Student: The target is a WYL domain-containing protein from Parabacteroides, with this sequence: MNRIDTILEKERTNTDRIFLYLKEDRLMAFGYSAYFATWLFPELEVIRGSTSEGVKFVYIYFPAASLFSLSDRMTALVGDEYIEIIVPEKINSYREQFEAWMNNIKK

The starting minibinder has this sequence: SKRFLLKDLVPEFERKLEKVGGYRLLGRLGEKERNRRVDSIVEEIAEEKGFTEIITRLLKPLMRVRAVAQIAQ

Predicted complex (target, then binder):
């Protein structure tokens, strides 16, 4: 399973956090994590992508400076493969809203 | 597989940085030397905390971005 497939699989079961990945000196969030990030930063540009098999997804570039200000009021855990920001509210019931949001993205 | 709180790492970085002049001195350096100093402090923390090479490479650009923001204040 390639890296994007692994990332998207993790987003399928995501209920409560933003997963951030470092790529070429920039932080990225995908799928449901990207959706949550726009709750924190509504002005973020949402970008569409496709896997080689044609699976559509969205992603954003997360502002690195904003991560540190968030770490004062939200749990941010640094791990080997990604950073996790724990979203303090239960938002797993917003999957329907996420699907609608993803389908309506014009960028 | 060890995970670390980002908020705990920032004070550790700043404490080590203060021993060598803080953000004020860091802001007098050119970009290349500033980044070298930031990276060196990250490496010290990584050794002390047992961070993997992957985590260490992640932290360097993050702390460089933070340093620029802090100097600008």
């Amino acid at each position: 399973m390639n890296r994007i497939d692994t990332i998207l699989e993790k987003e399928r079961t995501n209920t409560d956090r933003i997963f951030l990945y470092l790529k070429e000196d920039r932080l990225m969030a995908f799928g449901y994590s990207a959706y949550f990030a726009t709750w924190l930063f509504p002005e973020l540009e949402v970008i569409r992508g496709s896997t080689s098999e044609g699976v559509k997804f969205v992603y954003i570039y997360f502002p690195a400076a904003s991560l540190f200000s968030l770490s004062d009021r939200m749990t941010a855990l640094v791990g080997d493969e990604y950073i996790e920001i724990i979203v303090p509210e239960k938002i797993n019931s917003y999957r329907e809203q996420f699907e609608a949001w993803m389908n309506n993205i014009k960028k | 597989s060890k995970r670390f709180l980002l908020k705990d790492l920032v004070p550790e970085f700043e404490r080590k940085l203060e021993k060598v002049g803080g953000y004020r001195l860091l802001g007098r350096l050119g970009e290349k030397e500033r980044n070298r100093r930031v990276d060196s402090i990250v490496e010290e923390i990584a050794e002390e905390k047992g961070f993997t090479e992957i985590i260490t490479r992640l932290l360097k650009p993050l702390m460089r971005v933070r340093a620029v923001a802090q100097i600008a204040q």

Every structure and outcome here is a computational prediction, with no assay behind it.

Can I order I55A with L58I without worrying about losing binding?

Tutor: Yes, binding is predicted to improve. In the binder's fourth helix, Ile55 rests against the target's Gly79 and Asp80, whereas alanine only grazes that loop. Position 58 trades the target's Leu22 for Glu81 and Tyr82 while keeping Ile83, and binder Leu9 gains contact with target Val78. The helix may fit the loop better, though this pair cannot show which mutation matters. Both are carried into the running best.

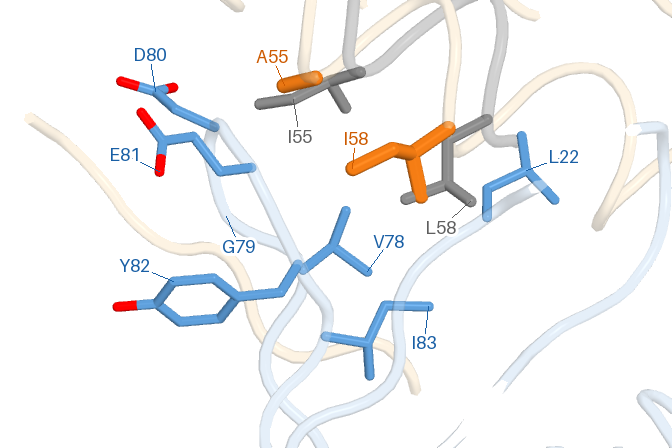
Binder mutations I55A and L58I beside target Leu22 and Val78 through Ile83, with old side chains gray, new ones orange and target residues blue. The close-ups each come from a single predicted structure, whose polar contacts are dashed; the text goes by what most predictions agree on, which may be fewer bonds.

Student: Does K7L with I58H render the binder less effective at binding the target?

Tutor: Yes, far less effective in the prediction. Binder position 7 only brushes target Ser71 with either side chain. His58 hydrogen-bonds to the backbone of target Gly79 and meets Leu22, but gives up Tyr82 and Ile83. A polar ring may suit that partly hydrophobic patch poorly, although K7L could share the blame.

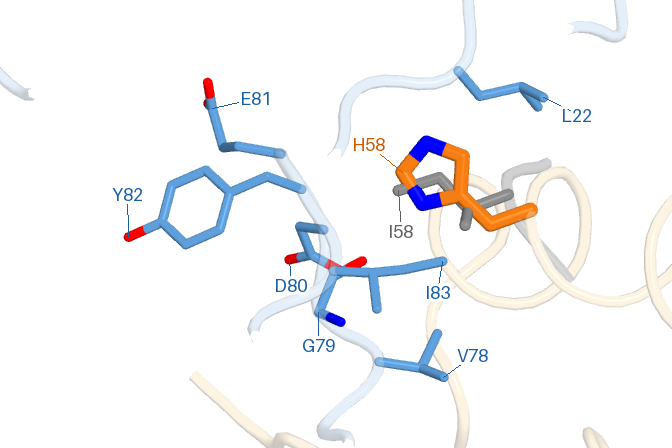
Binder mutation I58H with target Leu22 and Val78 through Ile83.

Student: Does S1N with R66Y favour binding or disfavour it?

Tutor: It disfavours predicted binding. Binder Ser1 hydrogen-bonds to target Asp80, while asparagine simply lies against it. Tyrosine at 66 meets target Phe68, as arginine does, and binder Leu9 loses target Val78. Either mutation could be responsible.

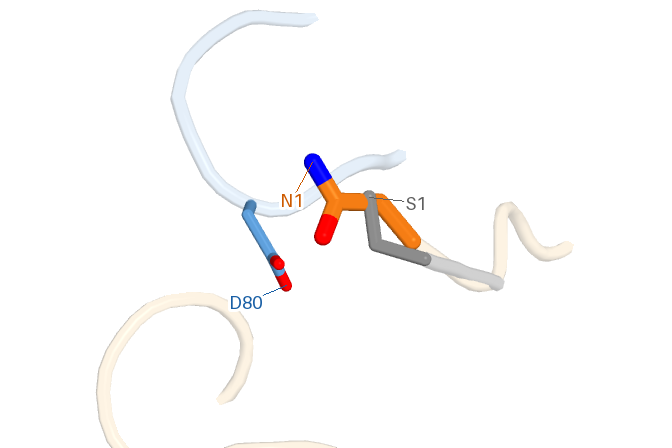
Binder mutation S1N beside target Asp80.

Student: Say whether R66Y alone raises binding.

Tutor: It doesn't; it lowers predicted binding sharply. Again the contact with target Phe68 stays, while the one between binder Leu9 and target Val78 goes. Tyrosine is therefore costly by itself, however attractive two neighbouring aromatic rings may look. S1N seems to soften the loss, for reasons the contacts don't reveal.

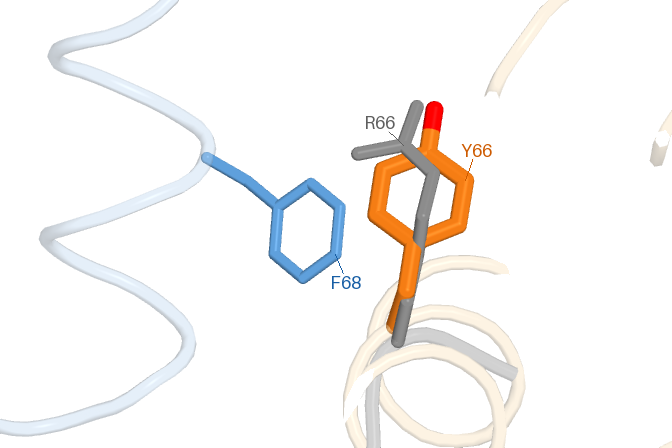
Binder mutation R66Y beside target Phe68.

Student: What verdict would you give R66M for binding the target?

Tutor: Unfavourable; computed binding goes down. Methionine is long and flexible like arginine and still reaches target Phe68, yet binder Leu9 again parts from target Val78. Arginine's positive charge may matter, since cations can interact favourably with aromatic rings, but that is an inference.

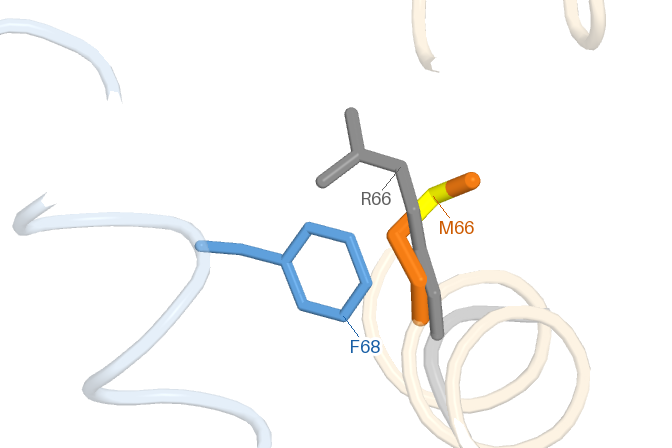
Binder mutation R66M beside target Phe68.

Student: Can I order R3V with L62Y without risking binding?

Tutor: No, binding is expected to drop steeply. Valine at 3 keeps contact with target Leu77 but cannot form arginine's salt bridge to Glu84. Binder Leu62 nestles among target Leu27, Leu67 and Phe68; tyrosine leaves Leu27 and hydrogen-bonds to Ser71. Despite some gains elsewhere, binder Leu6 loses target Phe68 and Ser71. The larger ring may be crowding it, though neither mutation is isolated.

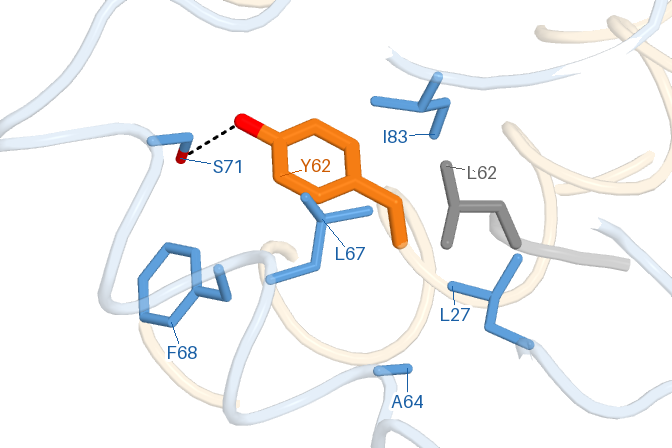
Binder mutation L62Y among target residues including Leu27, Leu67, Phe68 and Ser71.

Student: Does A55Q make the binder less effective?

Tutor: No; it is predicted to be about equally effective. Where alanine makes only glancing contact, glutamine hydrogen-bonds to the backbone of target Val78 and leans on Gly79. Binder Phe4 gains packing against target Val78, but binder Leu9 and Thr52 lose theirs against target Val78 and Asp80, respectively. The changes may cancel, and the running best keeps Ala55.

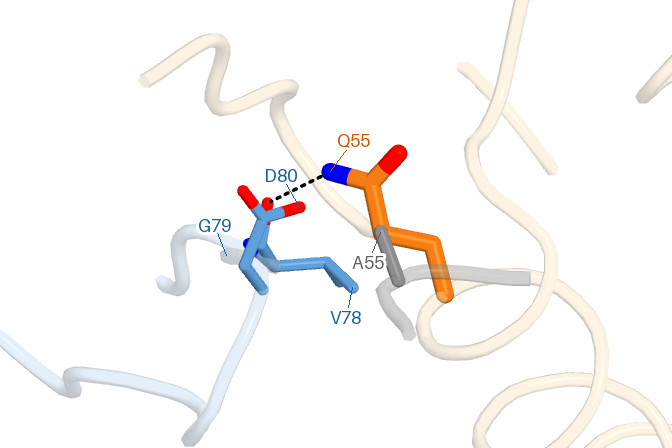
Binder mutation A55Q with target Val78, Gly79 and Asp80.

Student: Does R3G with F4Y favour binding or disfavour it?

Tutor: Neither, it seems from the prediction. Glycine gives up the salt bridge to target Glu84 and most contact with Leu77, but it also removes a positive charge near target Arg17, which may compensate. Binder position 4 keeps its backbone hydrogen bond to target Val78, a bond that uses neither ring. The running best is unchanged.

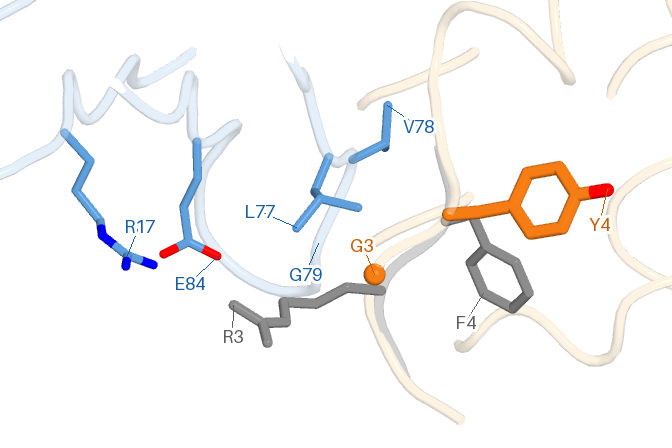
Binder mutations R3G and F4Y near target Arg17, Leu77, Val78 and Glu84.

Student: Say whether A55I raises binding.

Tutor: It doesn't; modelled binding falls. Restoring isoleucine brings back firmer contact with target Gly79 and Asp80, but separates binder Leu9 from target Val78. This isolates position 55: with Ile58 present, alanine is preferred. Since glutamine is tolerated, the trouble may be isoleucine's branching close to the backbone more than its size.

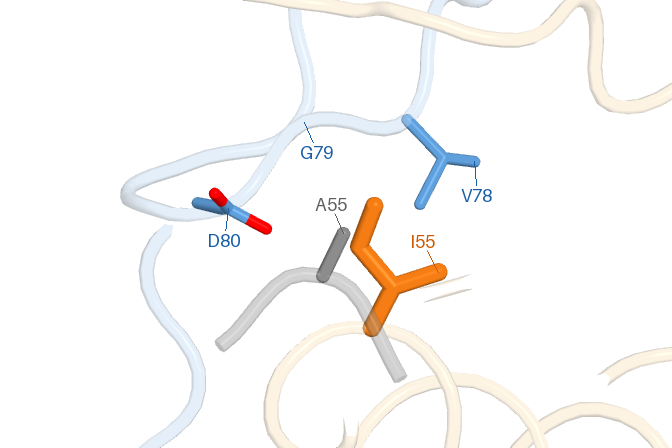
Binder mutation A55I with target Val78, Gly79 and Asp80.

Student: What is your verdict on L5A with A69I?

Tutor: Favourable; predicted binding goes up. Binder Ala69 has no lasting contact, whereas isoleucine reaches Ala64, Ala65 and Phe68 on the target's helix. Trimming binder Leu5 loosens its contact with target Leu77, while binder Ile54 and Ile58 pick up target Gly79 and Val78, respectively. Covering more of the nonpolar helix face is a plausible reason, but the credit belongs to the pair. Both join the running best.

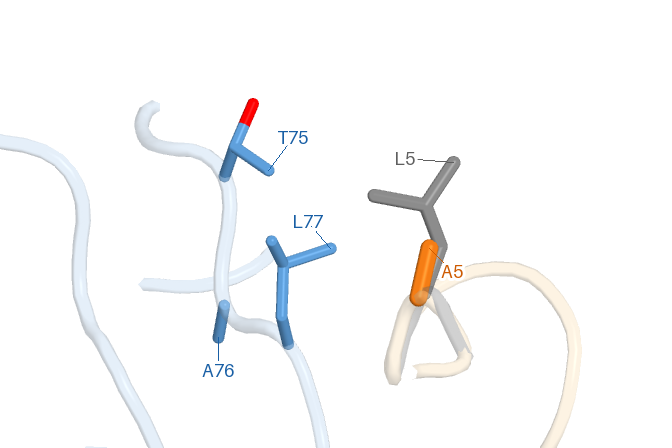
Binder mutation L5A beside target Thr75, Ala76 and Leu77.

Student: Can I order K2Y with R3E without worrying about binding?

Tutor: No, a large drop is predicted. Binder Lys2 skims the target around Gly79, and tyrosine finds no stable partner. Glutamate at 3 loses target Leu77 and the salt bridge to Glu84. Glycine's earlier result suggests that losing the bridge is not enough to explain this. The pair also makes the binder's tail more negative, which may be unwelcome near target Asp80 and Glu84.

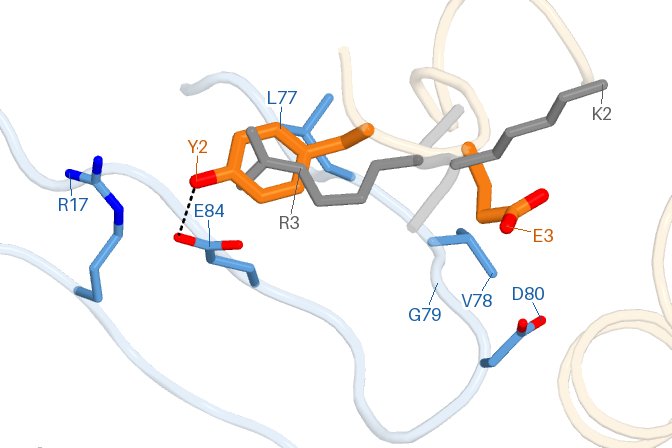
Binder mutations K2Y and R3E near target Arg17, Leu77 through Asp80, and Glu84.

Student: Does R57E render the binder less effective?

Tutor: Yes, less effective, according to the prediction. Binder Arg57 lightly touches target Leu22 and Asp80, and glutamate keeps only the touch on Leu22. Other contacts shift both ways, with binder Leu6 losing target Val78. Reversing a charge near the acidic loop may be costly even where direct contact is slight.

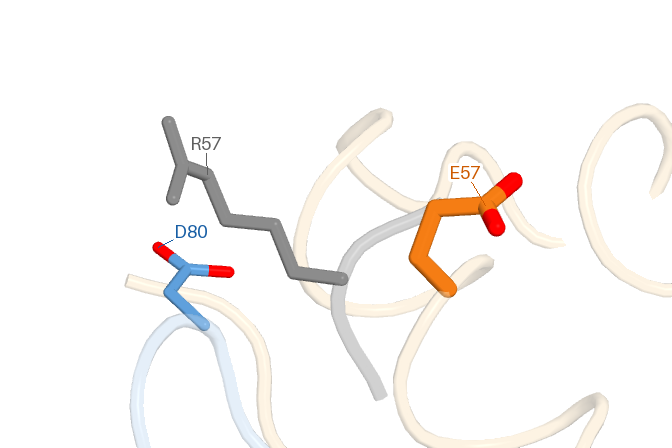
Binder mutation R57E beside target Asp80.

Student: Does R3F with R66W favour binding or disfavour it?

Tutor: It disfavours computed binding. Phenylalanine at 3 lies against target Leu77, Gly79 and Tyr82 but forfeits the Glu84 salt bridge. Tryptophan at 66 retains target Phe68, while binder Leu6, Ile54 and Ile58 all shed some contact. This fits a preference for Arg66, without separating the mutations.

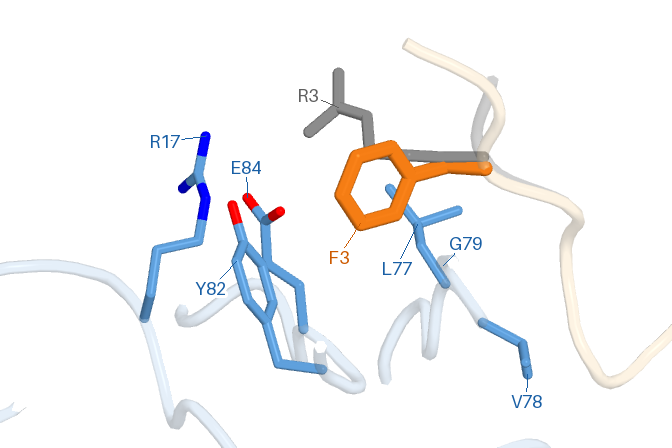
Binder mutation R3F near target Arg17, Leu77, Gly79, Tyr82 and Glu84.

Student: Say whether L6S raises binding.

Tutor: It doesn't; predicted binding falls drastically. Leu6, in the binder's first helix, sits among target Leu67, Phe68, Ser71, Ala76 and Val78, and its backbone hydrogen-bonds to that of Ala76. With serine, the binder cannot be placed reliably, so there are no new contacts to interpret. A small polar side chain probably leaves this hydrophobic pocket unfilled.

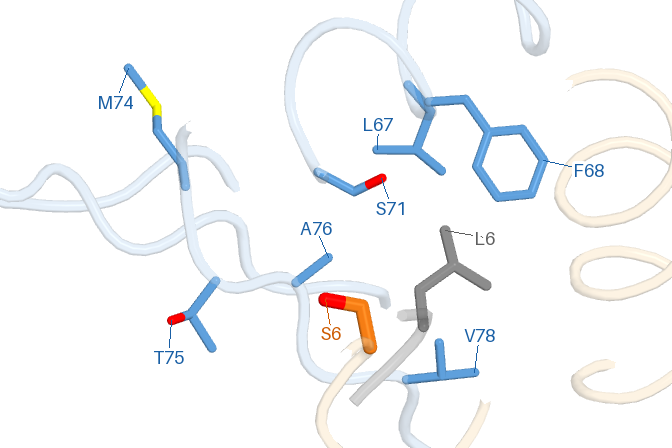
Binder mutation L6S among target residues including Leu67, Phe68, Ser71, Ala76 and Val78.

Student: What verdict would you give F4Y with R66F?

Tutor: Unfavourable; binding is expected to go down. The mutated positions keep their backbone bond to target Val78 and their contact with Phe68, but binder Ile54 and Ile58 lose target Gly79 and Val78. Since F4Y is tolerated alongside R3G, and other replacements of Arg66 fare badly, R66F is the likelier cause.

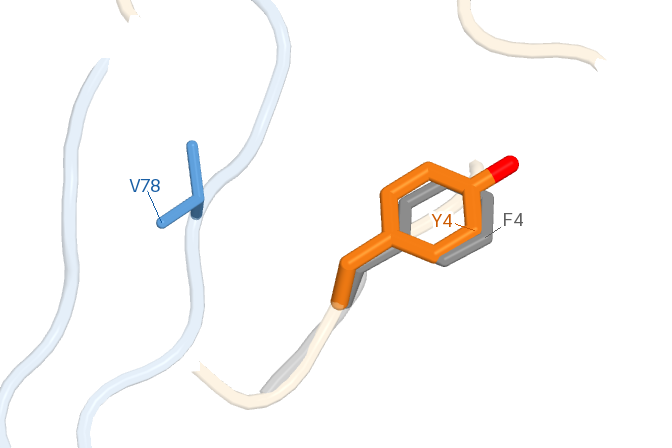
Binder mutation F4Y beside target Val78.

Student: Can I order F4P with I58M without fear of losing binding?

Tutor: No, predicted binding drops a long way. Proline at 4 retains a backbone hydrogen bond to target Val78 and adds packing there. Methionine at 58 gains target Leu22 but loses Ile83, as histidine does, and binder Leu9 leaves target Val78. Proline may strain the binder's loop, or methionine may fit less snugly; the pair leaves this open.

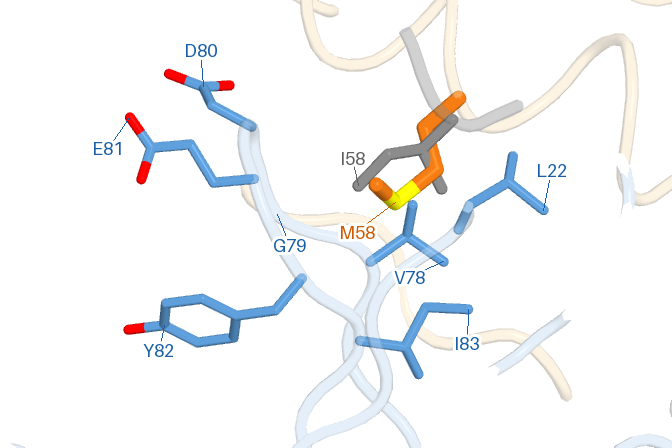
Binder mutation I58M with target Leu22 and Val78 through Ile83.

Student: Does P61V make the binder less effective?

Tutor: No, it is predicted to be more effective. Binder Pro61 contacts target Leu22, and valine keeps that while reaching Asp25. Binder Thr52 gains a hydrogen bond to the backbone of target Asp80 and binder Ile54 shifts to target Glu81, although binder Leu6 loses target Val78. Proline disrupts helical hydrogen bonding, so replacing it may also steady the fourth helix. This mutant becomes the running best.

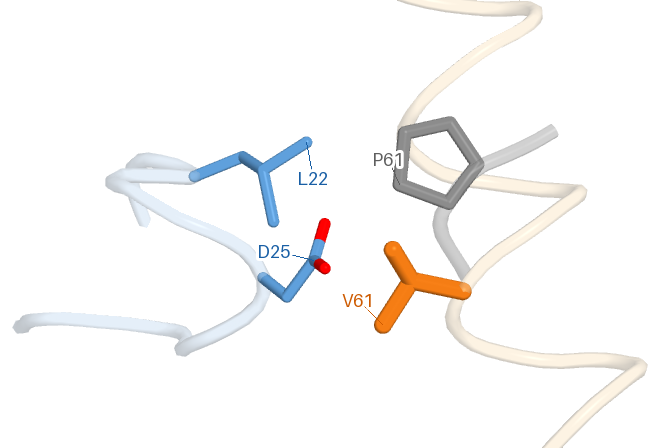
Binder mutation P61V with target Leu22 and Asp25.

Student: Which design is best overall?

Tutor: The one carrying L5A, I55A, L58I, P61V and A69I. It is predicted to bind far better than the start, with a confidently modelled interface. Its sequence is: SKRFALKDLVPEFERKLEKVGGYRLLGRLGEKERNRRVDSIVEEIAEEKGFTEIATRILKVLMRVRAVIQIAQ

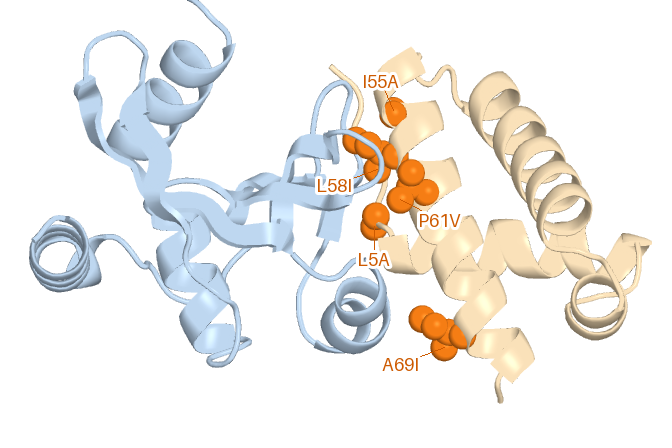
The whole final complex, with the target pale blue, the binder pale orange and side chains that differ from the start as orange spheres.

Student: So what does this target want from a binder?

Tutor: The predictions favour well-fitted aliphatic side chains across the target's helix and neighbouring strands. Binder Leu6 appears to be an anchor beside target Leu67, Phe68 and Ala76, with the backbones of binder positions 4 and 6 hydrogen-bonding to the target's strand. Binder Val10, Leu62, Met63, Val65 and Ile69 cover the target's helix, and Arg66 is preferred against target Phe68 over every replacement tried.

Along the binder's fourth helix, they also favour isoleucine at 58, reaching target Tyr82 and Ile83, and valine over proline at 61. Position 55 does best with alanine or glutamine, and position 57 with arginine rather than glutamate. The salt bridge from binder Arg3 seems dispensable in at least one combination.

They argue against serine at binder position 6, isoleucine at 55, methionine or aromatics at 66, and added negative charge near the target's acidic residues. Histidine or methionine at 58, tyrosine at 62 and proline at 4 also look risky, though that evidence comes only from paired mutations.